Student: How does a binder cover a helical surface where nonpolar side chains lie among charged and polar ones? The target is a DUF3303 domain-containing protein from a Verrucomicrobiales bacterium.

Target sequence: MLFQVTWQLHEGFNHDVIRHFAAMTPEEDEALMGDNLKLVGRWHDMVNGSGVAIFETDDIKAITAYAMGWNQFMDLDISPVVDDETGREIGRNLPAEEEVEG

Starting minibinder, 93 residues: GKKERVAAEAARKREVMRTQRKQFRAAYKSGDKQLAKNALIMAITYGFPDNRAPIDRFMKKIKKATTLDELRDVLEAVVKEFGRQVKEALREA

Predicted starting complex, target first:
């Protein structure tokens, strides 16, 4: 299952958190994620102190727990998302323009 | 000056450490080993200087730990080392 995370660093933590993340190794970040959470991709808006990441997990606790490790420093928004193939499948199965009986 | 800057940095690090200790205690009580590890990892990566030696040492202990009690022993060592480094930084400032 795919989750989009967007974040915005808190005003008082911008540079401290940026330096903290820069000093953290990918291995340390993977340790925070645990065995049940995979990072698909992450992009940083360094100027605004924000960004977006896509995670994969079958356990909503895994993405929630990871986000809780960071929420002292930033606001995070977690949303379920789908890939292109799933989006096309859903679109093909949308009902035709049929009148609802009423 | 330098003394005020070092003291301000120490205060920010103490606040993060206090928060991570609180989160660790909640994870320990709930039996959640991964949340306990997360609190420890955040504590060491934010709380120590850019010198990798203490971070690398504690990360090895965290990865090898298999019980919540072992993770608690690591936390106690982390807190002790953090206190030592902050005290030394303030004295040297």
């Amino acid at each position: 299952m795919l989750f989009q995370v967007t974040w915005q660093l808190h005003e008082g933590f911008n540079h401290d958190v940026i330096r903290h993340f820069a000093a953290m190794t990918p291995e340390e970040d993977e340790a925070l994620m645990g065995d049940n959470l995979k990072l698909v991709g992450r992009w940083h808006d360094m100027v605004n102190g924000s960004g977006v990441a896509i995670f994969e997990t079958d356990d909503i606790k895994a993405i929630t727990a990871y986000a809780m490790g960071w929420n002292q420093f930033m606001d995070l928004d977690i949303s379920p998302v789908v890939d292109d193939e799933t989006g096309r499948e859903i679109g093909r199965n949308l009902p035709a323009e049929e009148e609802v009986e009423g | 000056g330098k003394k005020e800057r070092v003291a301000a940095e120490a205060a920010r690090k103490r606040e993060v450490m206090r928060t991570q200790r609180k989160q660790f205690r909640a994870a320990y009580k709930s039996g959640d080993k991964q949340l306990a590890k997360n609190a420890l990892i955040m504590a060491i990566t934010y709380g120590f200087p850019d010198n990798r030696a203490p971070i690398d040492r504690f990360m090895k202990k965290i990865k090898k730990a298999t019980t919540l009690d072992e993770l608690r022993d690591v936390l106690e060592a982390v807190v002790k080392e953090f206190g030592r480094q902050v005290k030394e930084a303030l004295r040297e400032a």

Tutor: It has to bury nonpolar surface while leaving polar groups with partners or water. All structures and effects here are computed rather than measured, based on how a structure prediction model rates the interface.

Student: The first variant has T45L and R52W. Binder T45 hydrogen-bonds to target H20 and touches M24; binder R52, in a loop, bonds to the target's A23 backbone and pairs with E28.

Tutor: Predicted affinity decreases sharply, and no reliable pose emerges. Added bulk or lost polar contacts could be responsible. The start remains the running best, which only an improvement replaces.

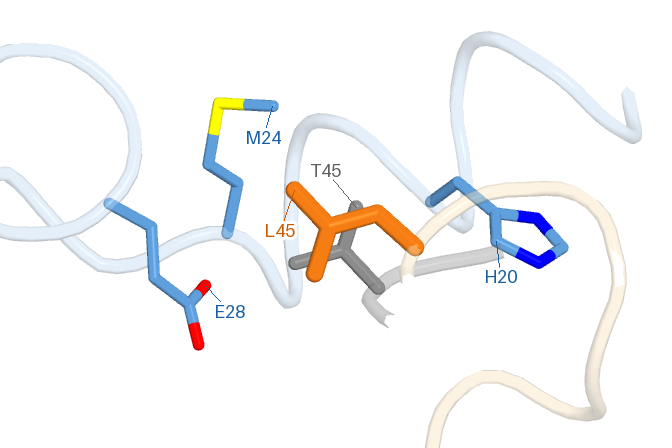
T45L beside target H20, M24 and E28, with the old side chain gray, the new one orange and target residues blue. Here and below, any dashes link polar atoms that lie close in one sampled model; the text goes by what most predictions agree on, which may be fewer bonds.

Student: What about L35A in helix 2, where leucine rests against target A65?

Tutor: It underperforms in silico, with an uncertain binding mode. Alanine is probably too short to cover that patch.

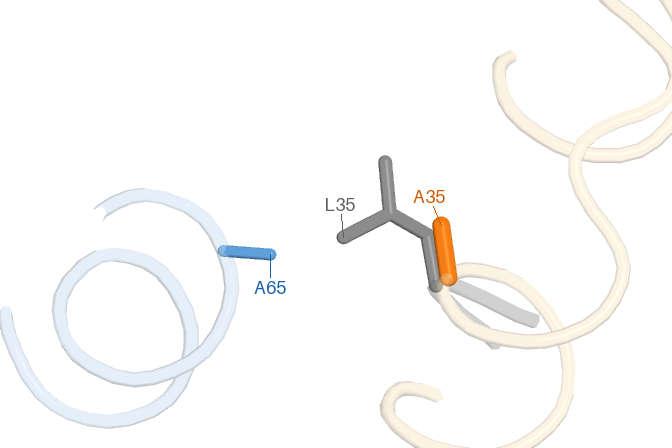
L35A beside target A65.

Student: And S30A with E76D, in helices 1 and 4? Neither original residue keeps contact with the target.

Tutor: Predicted affinity holds steady. The replacements make no lasting contact either, which likely explains it.

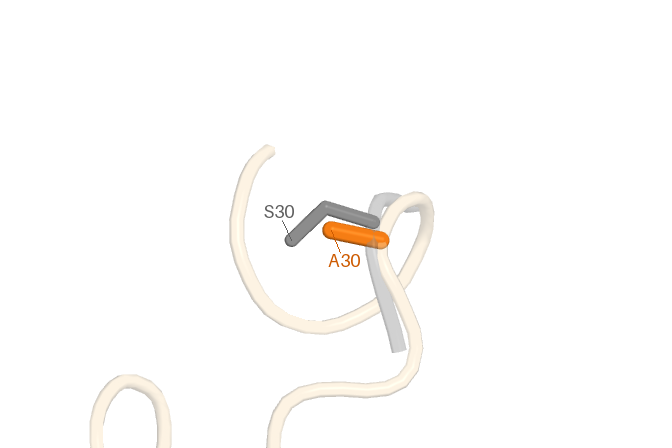
S30A, with no target residue near enough to draw.

Student: Q20K changes a helix 1 glutamine that grazes target Q72.

Tutor: Predicted affinity increases, making this the running best. The lysine hydrogen-bonds to target Q72 and the G69 backbone, so its reach plausibly helps. Binder Q34 also gains a bond to the target's L32 backbone.

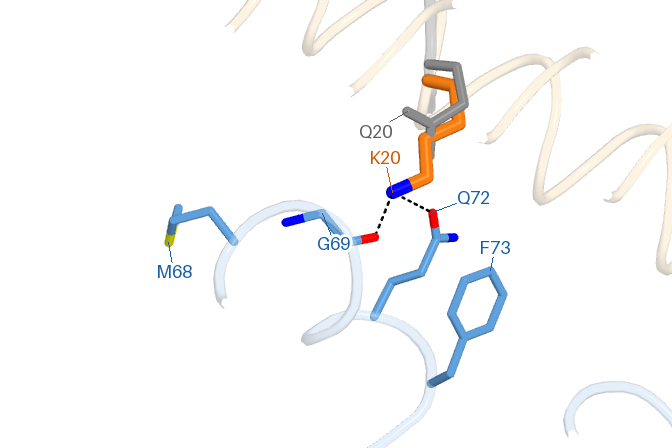
Q20K with target M68, G69, Q72 and F73.

Student: What of R12F with R52I? Binder R12, in helix 1, forms a salt bridge with target D16, and R52 holds target A23 and E28.

Tutor: The pair underperforms badly in silico and cannot be placed with confidence. Neither replacement can form a salt bridge, but their separate costs are unknown.

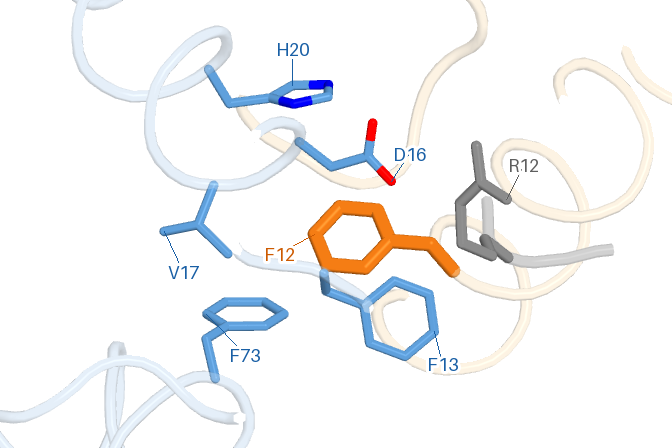
R12F with target F13, D16, H20 and F73.

Student: Suppose R12G replaces that partner of target D16, while I41L alters a helix 2 contact with target A31 and L32?

Tutor: There is a large decrease in predicted affinity. Leucine keeps both contacts, but glycine loses the bridge, and binder Q34 and N38 lose contacts around target L32. Either the missing charge or shifted packing could contribute.

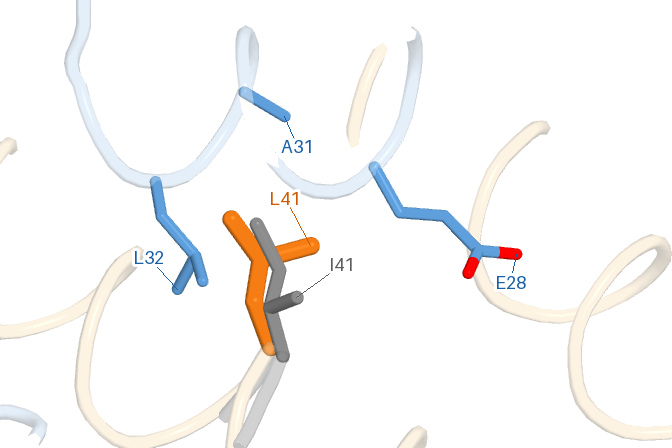
I41L with target E28, A31 and L32.

Student: E92D shortens a helix 4 residue that has no stable target contact.

Tutor: Predicted affinity is essentially unchanged. Aspartate keeps the charge and likewise stays off the interface.

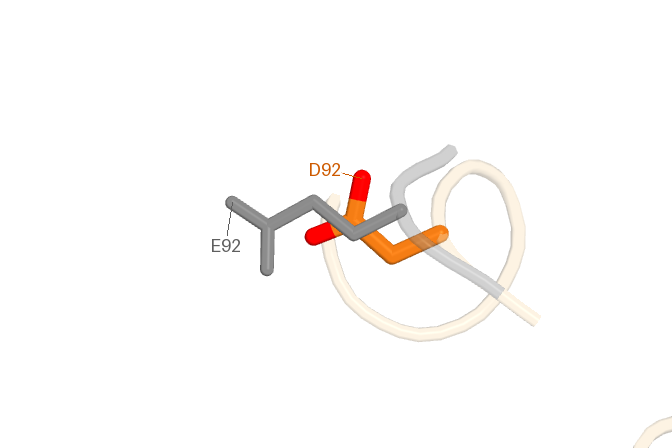
E92D, with no target residue near enough to draw.

Student: How about M42W with Y46F, in helix 2? Binder M42 nestles against target H20, L32, W70 and F73. Binder Y46 touches target H20 and F73, its backbone bonding to H20.

Tutor: This variant underperforms in silico. Tryptophan keeps those neighbors and bonds to the target's G69 backbone; phenylalanine keeps its packing and adds target D16, but the bond to H20 goes. Crowding is possible, though the contacts don't settle it.

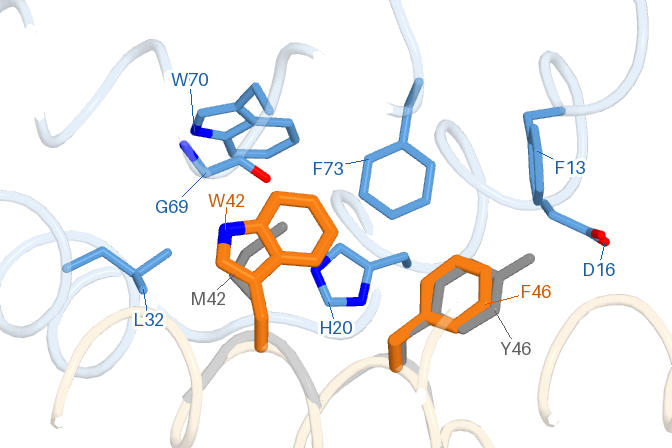
M42W and Y46F with target D16, H20, L32, G69, W70 and F73.

Student: And M42R alone, among those same neighbors of the methionine?

Tutor: Predicted affinity decreases steeply, leaving no dependable pose. Burying a charge among leucine and aromatic rings is probably costly.

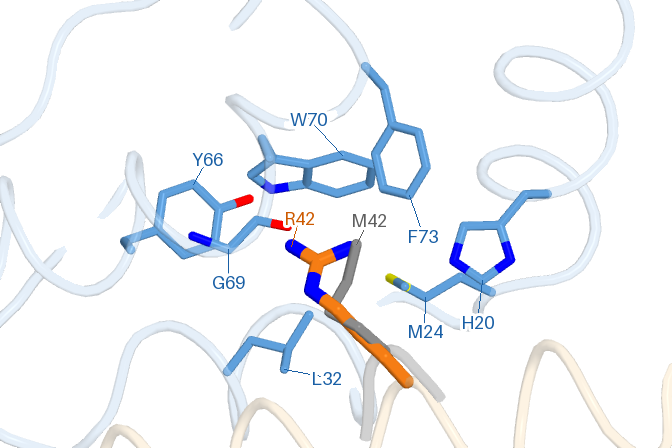
M42R with target H20, L32, W70 and F73.

Student: Next are K22E and P49M. Binder K22, in helix 1, has no steady partner, and the loop proline brushes target A23.

Tutor: Together they outperform in silico and join the running best. Methionine lies against target R19 and H20, while glutamate stays out of contact. Binder E9 gains a salt bridge to target R19, and binder T19 and Y46 hydrogen-bond to target Q72 and D16, respectively. The added packing may help, but neither substitution is isolated.

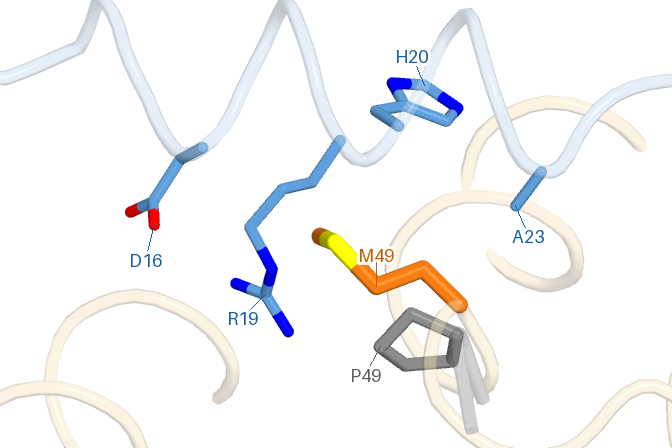
P49M with target D16, R19, H20 and A23.

Student: What about T45S with R52Y? The threonine meets target H20 and M24, the arginine target A23 and E28.

Tutor: Predicted affinity decreases greatly. Serine keeps the H20 bond but loses M24; tyrosine rests on A23 without arginine's polar links. Losing threonine's methyl group or adding a ring to the loop might explain it.

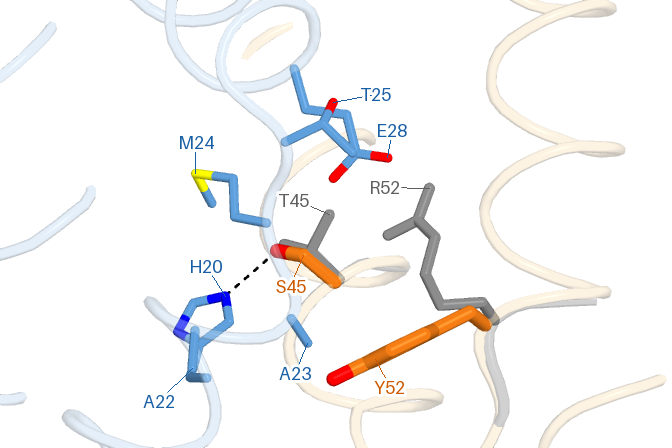
T45S and R52Y with target H20, A23, M24 and E28.

Student: Now M42R comes with I55R. The methionine touches target H20, L32 and W70; the isoleucine, in helix 3, just reaches target E28.

Tutor: In silico, it underperforms by a wide margin. Binder R42 bonds to the target's G69 backbone but leaves H20. Binder R55 engages target E28 and A23, while binder R52 loses its A23 bond. The new polar links apparently cannot offset a charge in the nonpolar center.

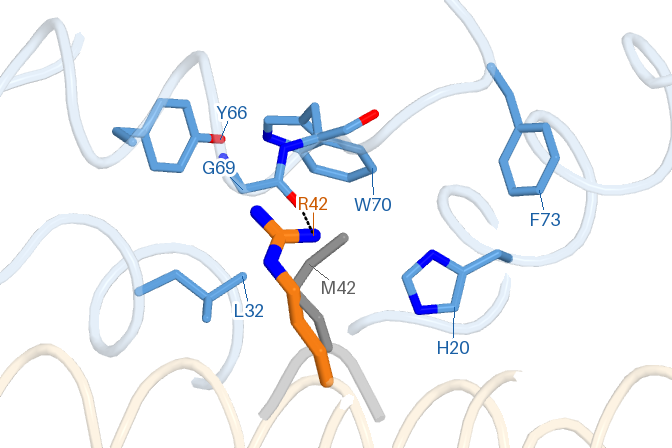
M42R with target H20, L32, G69 and W70.

Student: And I55Y alone, at that glancing contact with target E28?

Tutor: Predicted affinity decreases sharply. Tyrosine finds no steady partner, and hydrogen bonds from binder K20 to target Q72 and from binder Y46 to target H20 disappear. The ring may shift how the binder sits.

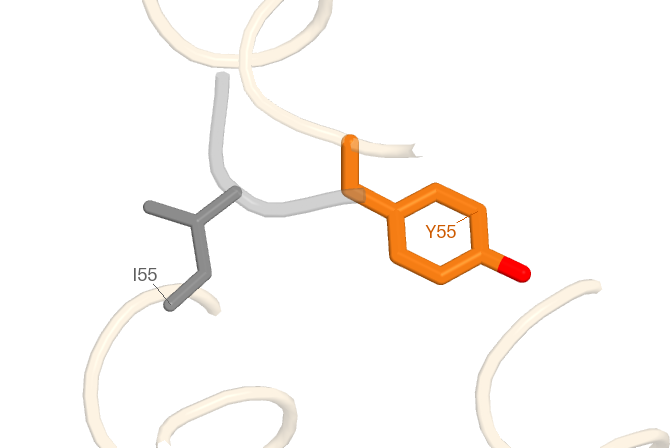
I55Y, with the old binder overlaid on the new pose and no target residue near enough to draw.

Student: What does R52S do, given arginine's links to target A23 and E28?

Tutor: It leaves predicted affinity about level. Serine makes no lasting contact, so those links seem dispensable here. The earlier losses involving this position may reflect the accompanying substitutions, or bulky, less polar replacements.

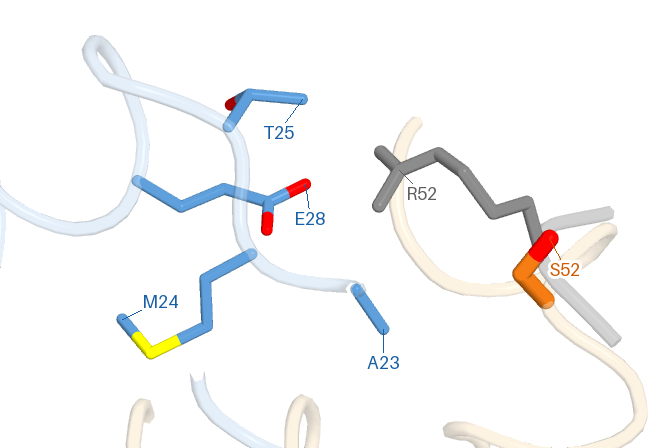
R52S with target A23, M24, T25 and E28.

Student: Consider K20Q with P54V. The lysine bonds to target G69 and Q72; the proline, in helix 3, has no stable contact.

Tutor: The variant performs comparably in silico. Glutamine only skims Q72, and valine finds no partner. The contacts don't explain why undoing an earlier gain costs so little; the changed background or the valine might compensate. The running best keeps K20.

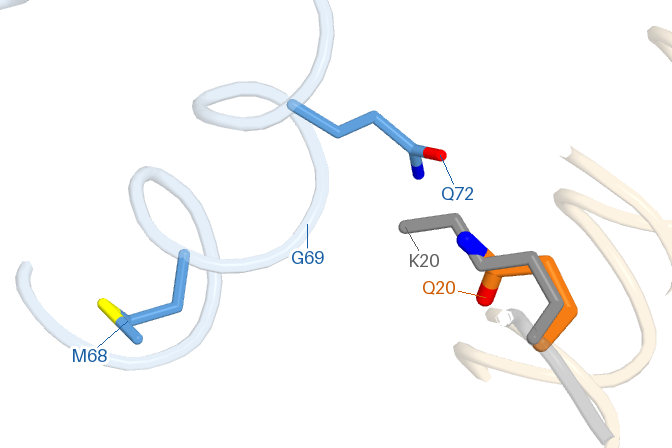
K20Q with target M68, G69 and Q72.

Student: M59D replaces a helix 3 methionine lying against target E28.

Tutor: Predicted affinity hardly moves. Aspartate still touches E28 despite their like charges, perhaps because water screens them.

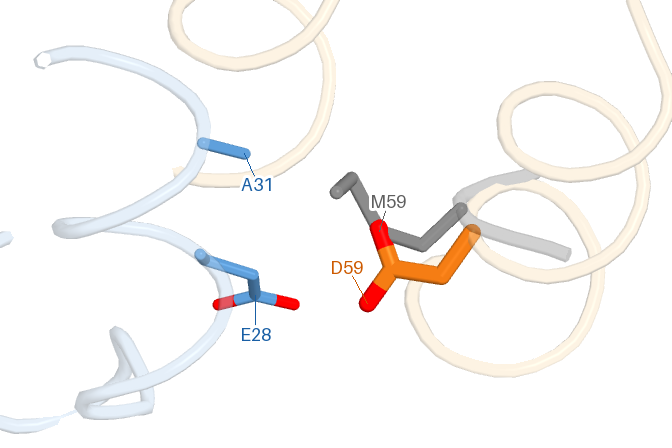
M59D with target E28 and A31.

Student: How do L35F and I55V fare? The leucine contacts target A65, and the isoleucine grazes target E28.

Tutor: Predicted affinity increases, and both enter the running best. Phenylalanine spreads across target K61, A65 and M68, while valine still only grazes E28. Broader packing would fit the loss with L35A, although valine may contribute too.

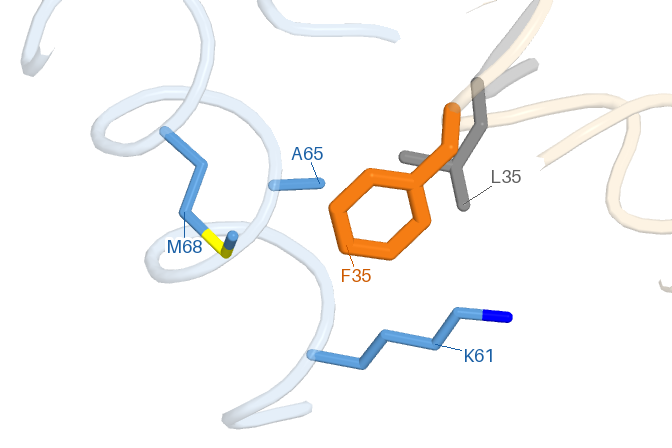
L35F with target K61, A65 and M68.

Student: And I41Y with D50E? The isoleucine covers target A31 and L32; the loop aspartate pairs with target R19.

Tutor: That combination underperforms in silico. Both replacements keep those partners, so the contacts offer no clear explanation.

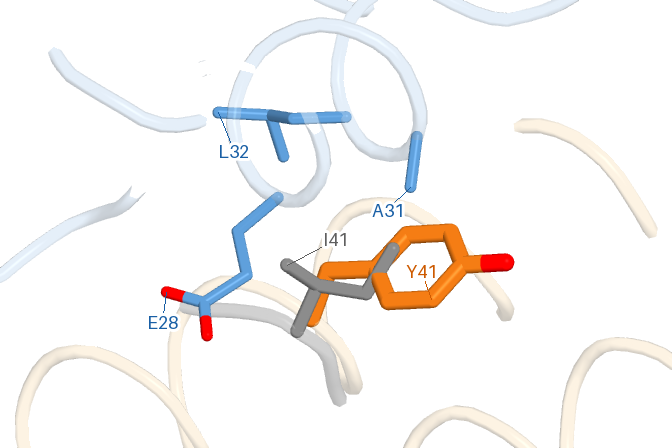
I41Y with target E28, A31 and L32.

Student: Q23S shortens a helix 1 glutamine that lightly touches target Q72.

Tutor: There is no appreciable change in predicted affinity. Serine loses that contact, which presumably adds little.

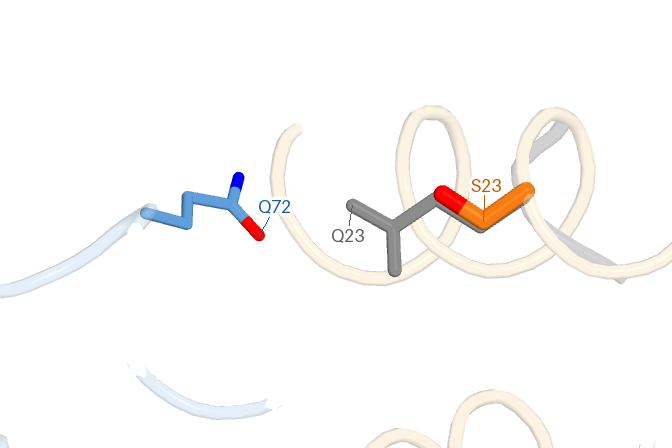
Q23S beside target Q72.

Student: Which design is best overall?

Tutor: The one carrying Q20K, K22E, L35F, P49M and I55V. It far outperforms the start in silico, with a confidently predicted interface.

Final sequence: GKKERVAAEAARKREVMRTKREQFRAAYKSGDKQFAKNALIMAITYGFMDNRAPVDRFMKKIKKATTLDELRDVLEAVVKEFGRQVKEALREA

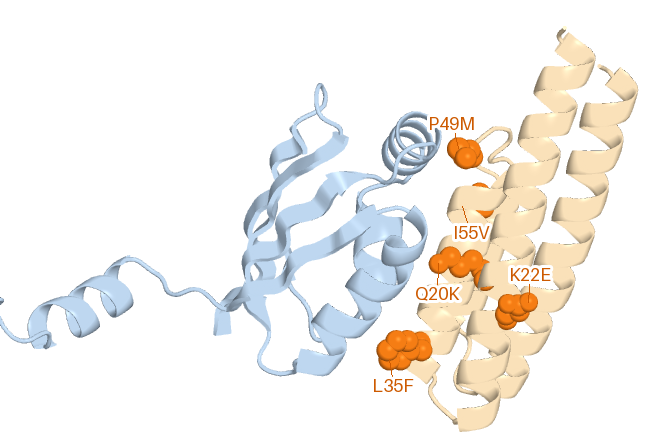
The final complex, with the target pale blue, the binder pale orange and side chains that differ from the start as orange spheres.

Student: So what does this target want from a binder?

Tutor: The predictions favor a largely nonpolar face on helix 2. It has flexible methionine at 42 against target L32, W70 and F73, and a broad side chain such as phenylalanine at 35 over target A65. Isoleucine at 41, threonine at 45 and tyrosine at 46 complete it, though their evidence comes from paired substitutions.

Around that face, the favored design has arginine at 12 for target D16, methionine at 49 against target R19 and H20, and lysine at 20 for target G69 and Q72, although the lysine's benefit may depend on context. Binder positions 52 and 59 tolerate serine and aspartate, respectively. The predictions argue against arginine at 42, trimming 35 to alanine, and a large side chain at 55.